Designing a minibinder against Doc toxin

A phenylalanine on the N-terminal strand marks the site on this target, the Death on curing protein (Doc toxin) from Gemmataceae, whose sequence here may be one domain of the protein. Two helices complete the surface. Every structure and binding effect described is a prediction, and none has been measured.

Target: MSFDVSANAREDVAAAIRVYNTHPEPNGGALLAEIEAAFVRIAEMPRLCSPVEDGVPGCEIREYFIERFRQRVIYLMNGDDVLVVAVVHATRRTGAWHRNLPTDPPAGAS

Starting binder, 86 residues: GLEITISFSEFSKSEFLFALELALRIWIGSPPPFDSFSISRDPETGKGSITIRSASEKDAALEEKLRKLAEKIAEAVRKRIAERLQ

Here is the predicted structure of the unmutated complex.
Amino acid sequence: MSFDVSANAREDVAAAIRVYNTHPEPNGGALLAEIEAAFVRIAEMPRLCSPVEDGVPGCEIREYFIERFRQRVIYLMNGDDVLVVAVVHATRRTGAWHRNLPTDPPAGAS
Amino acid sequence: GLEITISFSEFSKSEFLFALELALRIWIGSPPPFDSFSISRDPETGKGSITIRSASEKDAALEEKLRKLAEKIAEAVRKRIAERLQ
Repeated sequence: MSFDVSANAREDVAAAIRVYNTHPEPNGGALLAEIEAAFVRIAEMPRLCSPVEDGVPGCEIREYFIERFRQRVIYLMNGDDVLVVAVVHATRRTGAWHRNLPTDPPAGAS
Repeated sequence: GLEITISFSEFSKSEFLFALELALRIWIGSPPPFDSFSISRDPETGKGSITIRSASEKDAALEEKLRKLAEKIAEAVRKRIAERLQ
């Protein structure tokens, strides 16, 4: 099994941390800790997390929901391999993260 | 781009998860030293690898910096393995 984090997911994480660090009570470090815990949980049991409701036909896409920060950690399965594709706030519109998907399947998906 | 892979002949699920947390913490550091990473483990053999990637290249100093970082990650993982096997 492999666990990959895409460059787009990295940018999502960095942007979210910057937002929470502009609050009067900066919480970016707590968000990072929750994202770390989410990645570990996904890696431990990737199919216990729910499939997304805004998925794409032909792809196995699941999410881990970080309740405290209302963040969806969205990842693509390829067999037992995991690719984290996005980290988006629950209020973002349906399918806002679809542009983060690879234009072609990952090498392991083919 | 630059890609550095470190392999382990003994890489339990515990070390896989440790490497994942470590890589994420370094990746979030300012400035980030690499653009993406992957952690792989073969459950049948117990072998694994850590790969770090940068879209930047052409700079020998950057390549050496990434190699030193990869070795730092590998050393932390090997220390964890030794602690488990005590």

The binder's first helix lies across the site, while its second strand pairs with the target's strand through backbone hydrogen bonds to Met1, Phe3 and Val5. Each candidate edits the binder and is compared with the working design, the best so far.

Leu20Glu + Ser38Thr comes out far behind in the prediction. Helix residue Leu20 rests on target Phe3 and Phe39, and strand residue Ser38 on target Asp4, but the candidate has no reliable pose. Burying a carboxylate against aromatic rings is the likely cost, though the edits are not separated.

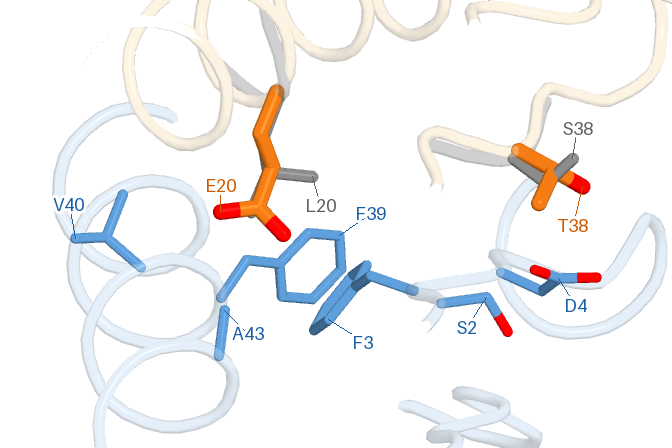
Leu20Glu + Ser38Thr laid onto the earlier pose near target Phe3, Asp4 and Phe39, with old side chains gray, new ones orange and target residues blue. These views use one predicted model apiece and draw its polar contacts as dashes; the text goes by what most predictions agree on, which may be fewer bonds.

Leu20Ile + Glu21Gln is predicted to strengthen binding. Ile20 keeps both target phenylalanines, Gln21 keeps target Val40, and binder Leu17 gains target Ala43. Removing a negative charge near the target's acidic helix may help, as may isoleucine's shape. This becomes the working design.

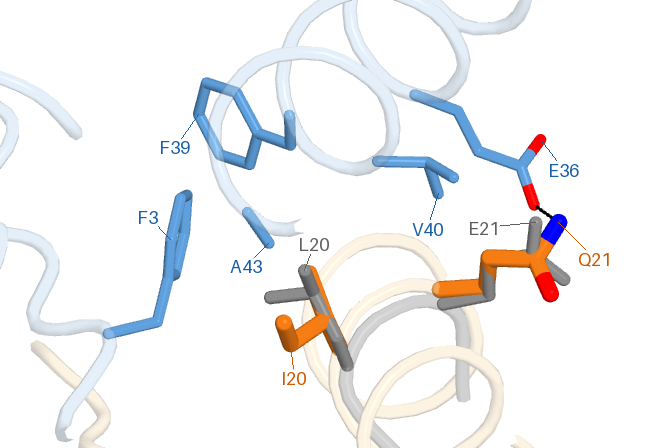
Leu20Ile + Glu21Gln with target Phe3, Glu36, Phe39 and Val40.

With Gln21Tyr + Ser38Glu, computed binding goes down. Tyr21 shifts from target Val40 to Glu36. Ser38 donates a hydrogen bond to target Asp4, whereas Glu38 puts a like charge beside it, a plausible source of repulsion.

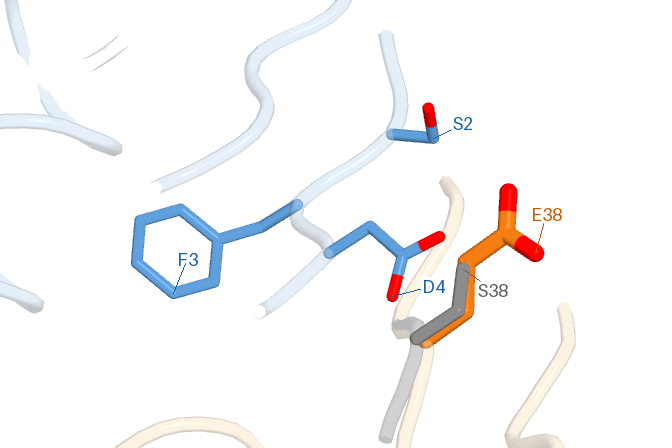
Ser38Glu beside target Ser2, Phe3 and Asp4.

Leu24Ile + Ser40Thr leaves predicted binding about unchanged. In the binder helix, Ile24 retains target Glu36 and Phe39 but gives up Leu32 and Ile35; on the strand, Thr40 still meets target Ser2. The pair seems tolerated, but is not kept.

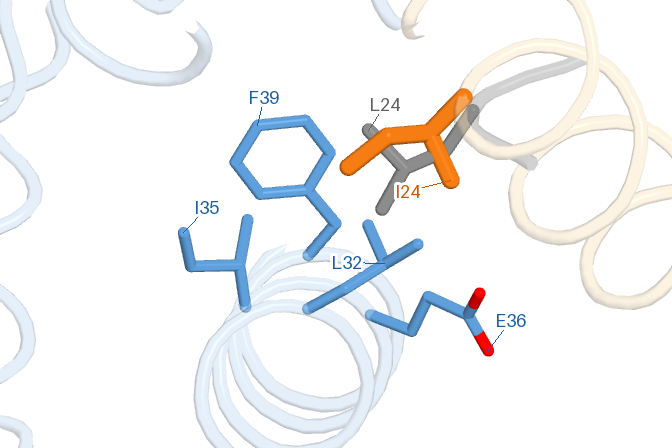
Leu24Ile with target Leu32, Ile35, Glu36 and Phe39.

Arg25Thr + Trp27Arg is far inferior by the score. Thr25 loses the helix's salt bridge to target Glu36. Trp27 covers target Val5, Arg10 and Val13; Arg27 keeps only Arg10 of these and pairs with Glu11. The new ion pair apparently cannot make up for the lost bridge and nonpolar cover.

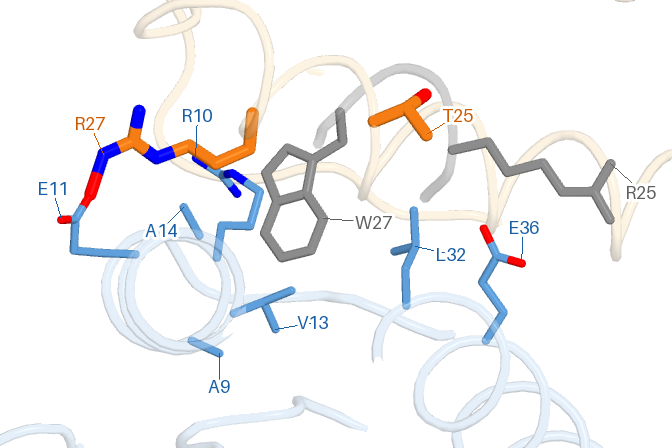
Arg25Thr + Trp27Arg with target Arg10, Glu11, Val13 and Glu36.

Ile20Met + Phe37Leu reduces predicted binding. Met20 extends beyond the target phenylalanines to Val40 and Ala43, while binder Leu17 loses target Ala43 and binder Leu24 loses target Ile35. Leu37 keeps the backbone bond to target Val5 but no longer packs against it. Either crowding or thinner strand packing could be responsible.

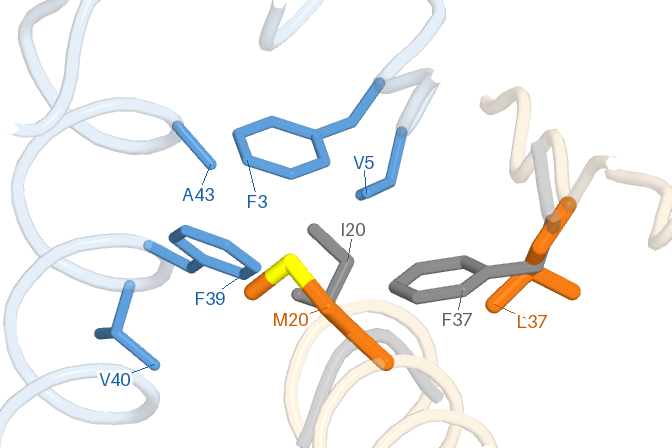
Ile20Met + Phe37Leu with target Phe3, Val5, Phe39 and Ala43.

Arg25Asp + Trp27Glu + Phe37Gln comes out behind in the prediction. Glu27 forms a salt bridge with target Arg10, but Asp25 faces target Glu36 with a like charge, and Gln37 only grazes the target strand, losing the backbone bond to Val5. These losses probably outweigh the gain.

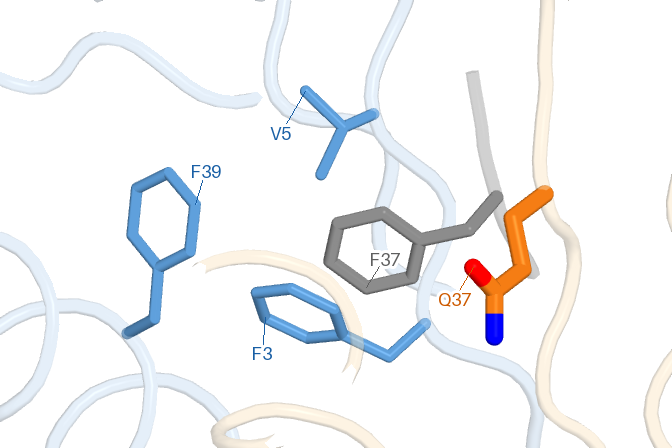
Phe37Gln with target Phe3, Val5 and Phe39.

Ile20Trp + Arg25Tyr is predicted to weaken binding greatly. No dependable pose emerges. Tryptophan may be too bulky for Ile20's place against target Phe3 and Phe39, and tyrosine cannot replace the salt bridge to target Glu36.

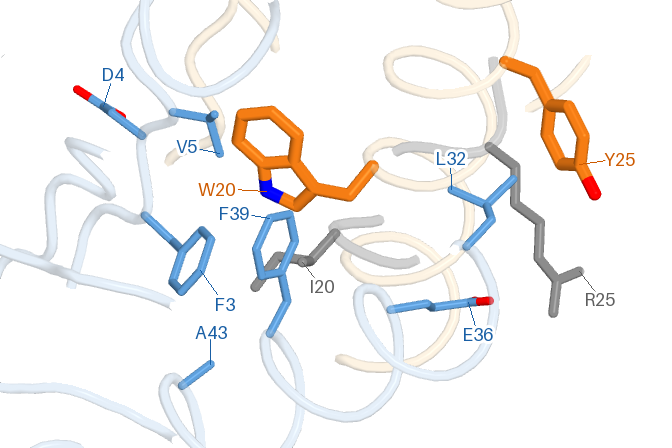
Ile20Trp + Arg25Tyr with target Phe3, Glu36 and Phe39.

For Arg25Leu + Trp27Arg, computed binding falls sharply. Neither new side chain holds a steady contact, so the bridge to target Glu36 and the cover over Val5, Arg10 and Val13 disappear. Binder Leu17, Gln21 and Phe37 lose packing too, suggesting a wider shift in the interface.

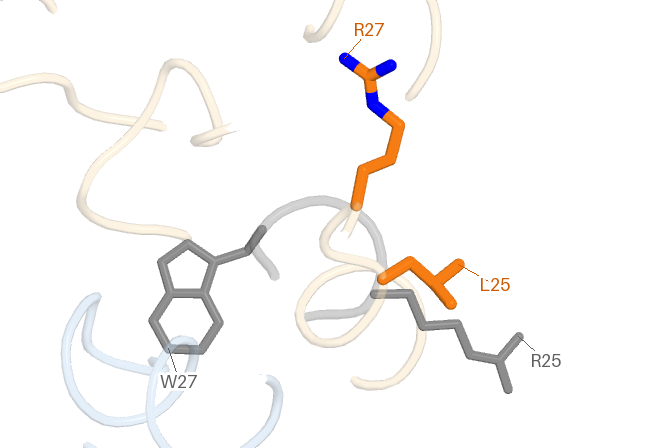
Arg25Leu + Trp27Arg, with the old binder laid onto the new pose and no target residue close enough to draw.

Phe16Trp + Asp35Tyr + Phe37Arg comes out about level in the prediction. Helix residue Trp16 adds target Ser2 and Ala43 to Met1 and Phe3. Tyr35 hydrogen-bonds to target Arg10, which Asp35 scarcely reaches, and Arg37 preserves both contacts with target Val5. The extra contacts bring no clear gain, and the working design stays.

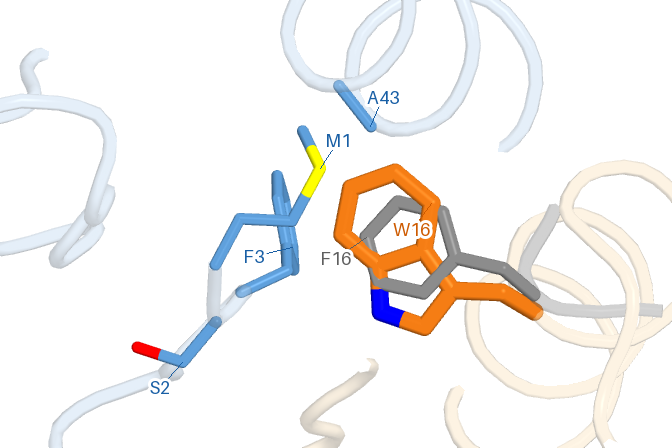
Phe16Trp with target Met1, Ser2, Phe3 and Ala43.

Leu17Gln + Trp27Met comes out far ahead in the prediction. Leu17 merely packs against target Ala43 and Glu44; Gln17 hydrogen-bonds to Glu44 and leans on Val40. Met27 keeps target Val5 and Arg10 but releases Val13, while binder Ile28 trades target Leu32 for Ala14. An amide plausibly suits the acidic neighbor better, and flexible methionine may seat more easily than tryptophan. Their shares are unknown, and both are carried forward.

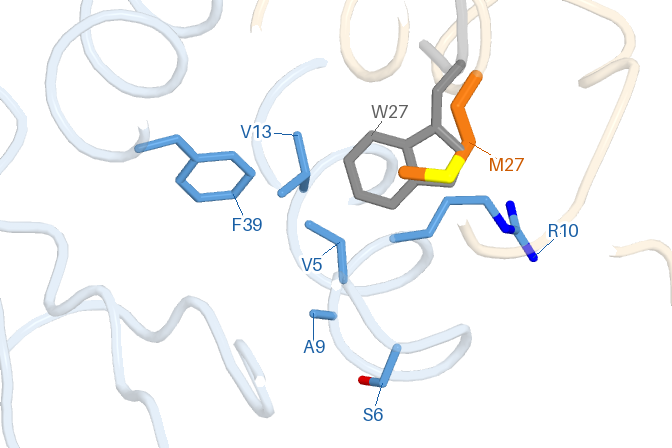
Trp27Met with target Val5, Arg10 and Val13.

Phe16Met + Gln21Val + Ile39Val is superior by the score. Met16 keeps target Met1 but loses Ala43, Val21 keeps target Glu36 but loses Val40, and Val39 preserves the backbone bond to target Phe3. Binder Ser38 now packs on target Asp4 without a hydrogen bond. These contacts do not explain the gain. All three edits join the working design.

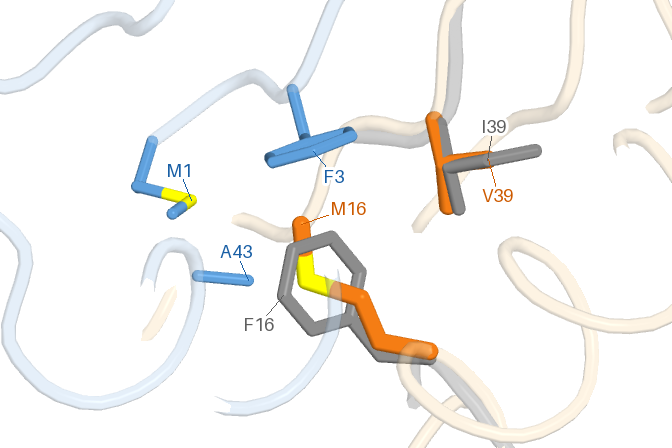
Phe16Met + Ile39Val with target Met1, Phe3 and Ala43.

Ile20Ala + Ser38Glu greatly reduces predicted binding. The model finds no convincing pose. Alanine probably leaves a gap against target Phe3 and Phe39, while glutamate again brings negative charge toward target Asp4.

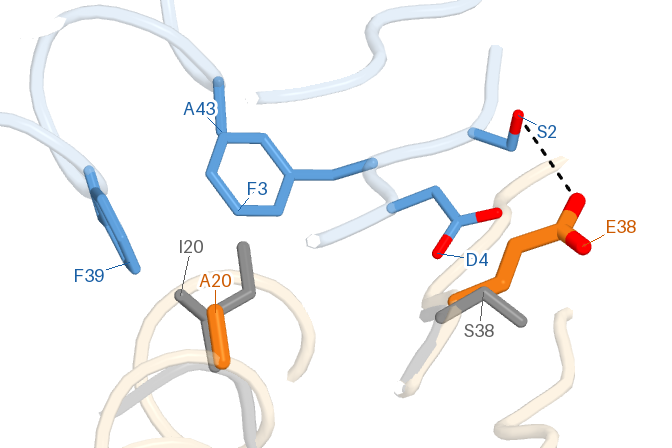
Ile20Ala + Ser38Glu with target Phe3, Asp4 and Phe39.

With Asp35Asn + Arg41Tyr, computed binding holds roughly steady. Strand position 35 still only brushes target Ser6, Ala7 and Arg10. Tyr41 keeps the bond to target Met1, which uses the backbone and so may depend little on the side chain. Neither edit is kept.

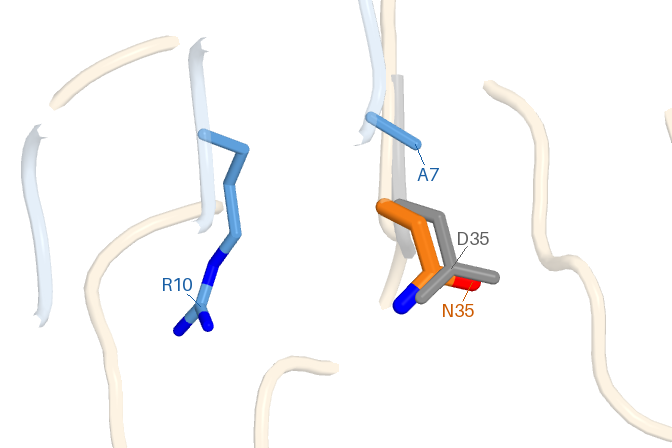
Asp35Asn with target Ala7 and Arg10.

Met27Phe + Ser38Glu + Val39Tyr is far inferior by the score. The earlier contacts with target Arg10, Asp4 and Phe3 give way to an uncertain pose. Charge repulsion at Asp4 is one suspect, and crowding by the two new rings is another.

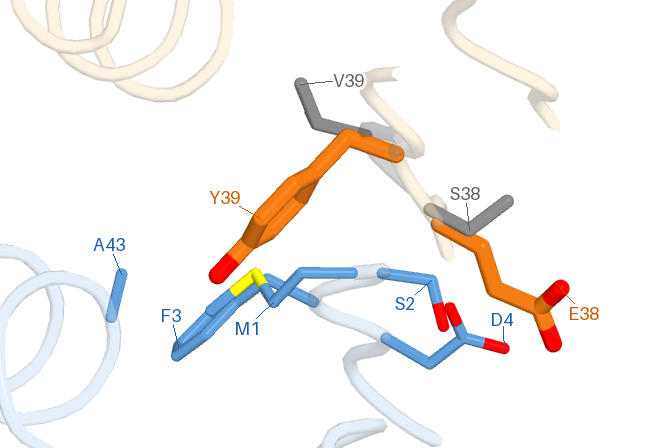
Ser38Glu + Val39Tyr laid onto the earlier pose near target Met1, Phe3 and Asp4.

Phe37Tyr + Ser38Asn makes no clear difference to predicted binding. Tyr37 retains the backbone bond and packing at target Val5, and Asn38 adds a hydrogen bond to target Asp4, while binder Pro32 loses target Arg10. Both edits look compatible with the strand, but the working design stands.

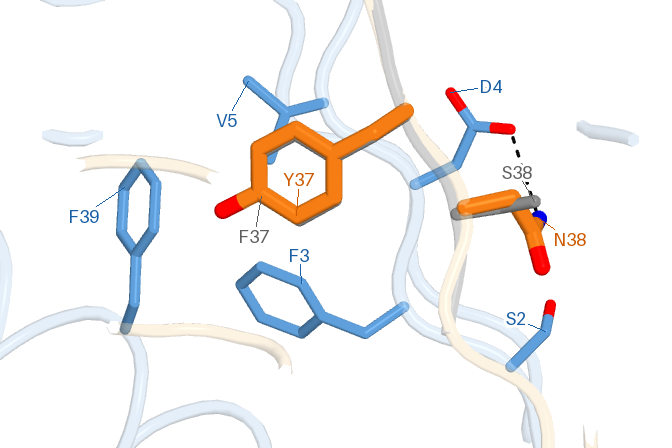
Phe37Tyr + Ser38Asn with target Phe3, Asp4 and Val5.

Gln17Ile + Leu24Tyr + Ser36Arg sends computed binding far down. Ile17 loses the hydrogen bond to target Glu44. Tyr24 keeps target Leu32 but leaves Ile35, Glu36 and Phe39, suggesting that the ring fits poorly. On the strand, Arg36 swaps packing on target Ser6 for a salt bridge to Asp4, apparently too little compensation.

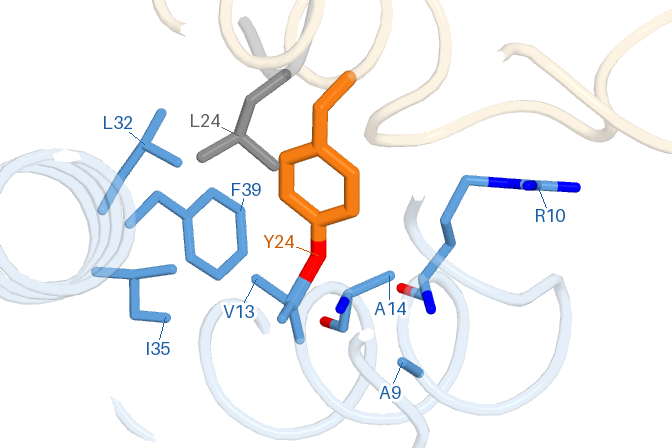
Leu24Tyr with target Leu32, Ile35 and Phe39.

The best design carries Phe16Met + Leu17Gln + Leu20Ile + Glu21Val + Trp27Met + Ile39Val. It comes out far ahead of the start in the prediction, with a confidently modelled interface.

Final binder: GLEITISFSEFSKSEMQFAIVLALRIMIGSPPPFDSFSVSRDPETGKGSITIRSASEKDAALEEKLRKLAEKIAEAVRKRIAERLQ

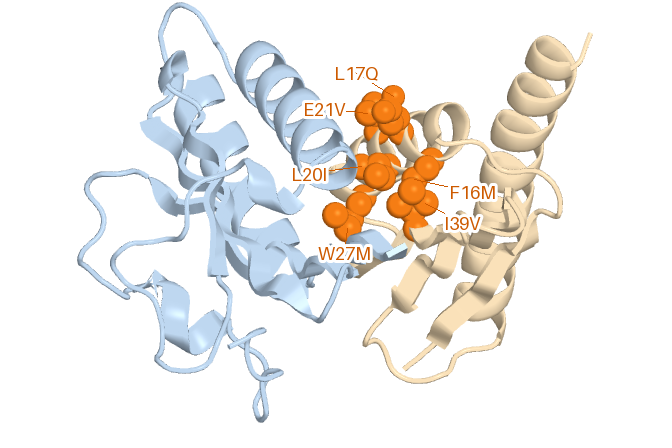
The whole final complex, with the target pale blue, the binder pale orange and side chains that differ from the start as orange spheres.

Because the edits come in groups, preferences at single positions are inferences. The predictions favor a strand whose positions 37, 39 and 41 pair with the backbone of target Val5, Phe3 and Met1. Position 37 should also pack on Val5, as phenylalanine, tyrosine and arginine do. Position 38 suits a small neutral polar residue beside target Asp4.

On the binder helix, they favor medium aliphatic side chains at 20 and 24 against target Phe3, Phe39 and their neighbors, glutamine at 17 for target Glu44, and arginine at 25 for target Glu36. The best model also has methionine at 16 on target Met1, uncharged valine at 21, and methionine at 27 with isoleucine at 28 over target Arg10, Val13 and Ala14. The predictions argue against glutamate at 38, charge at 27, losing Arg25, a ring at 24, and a charged, tiny or very bulky residue at 20.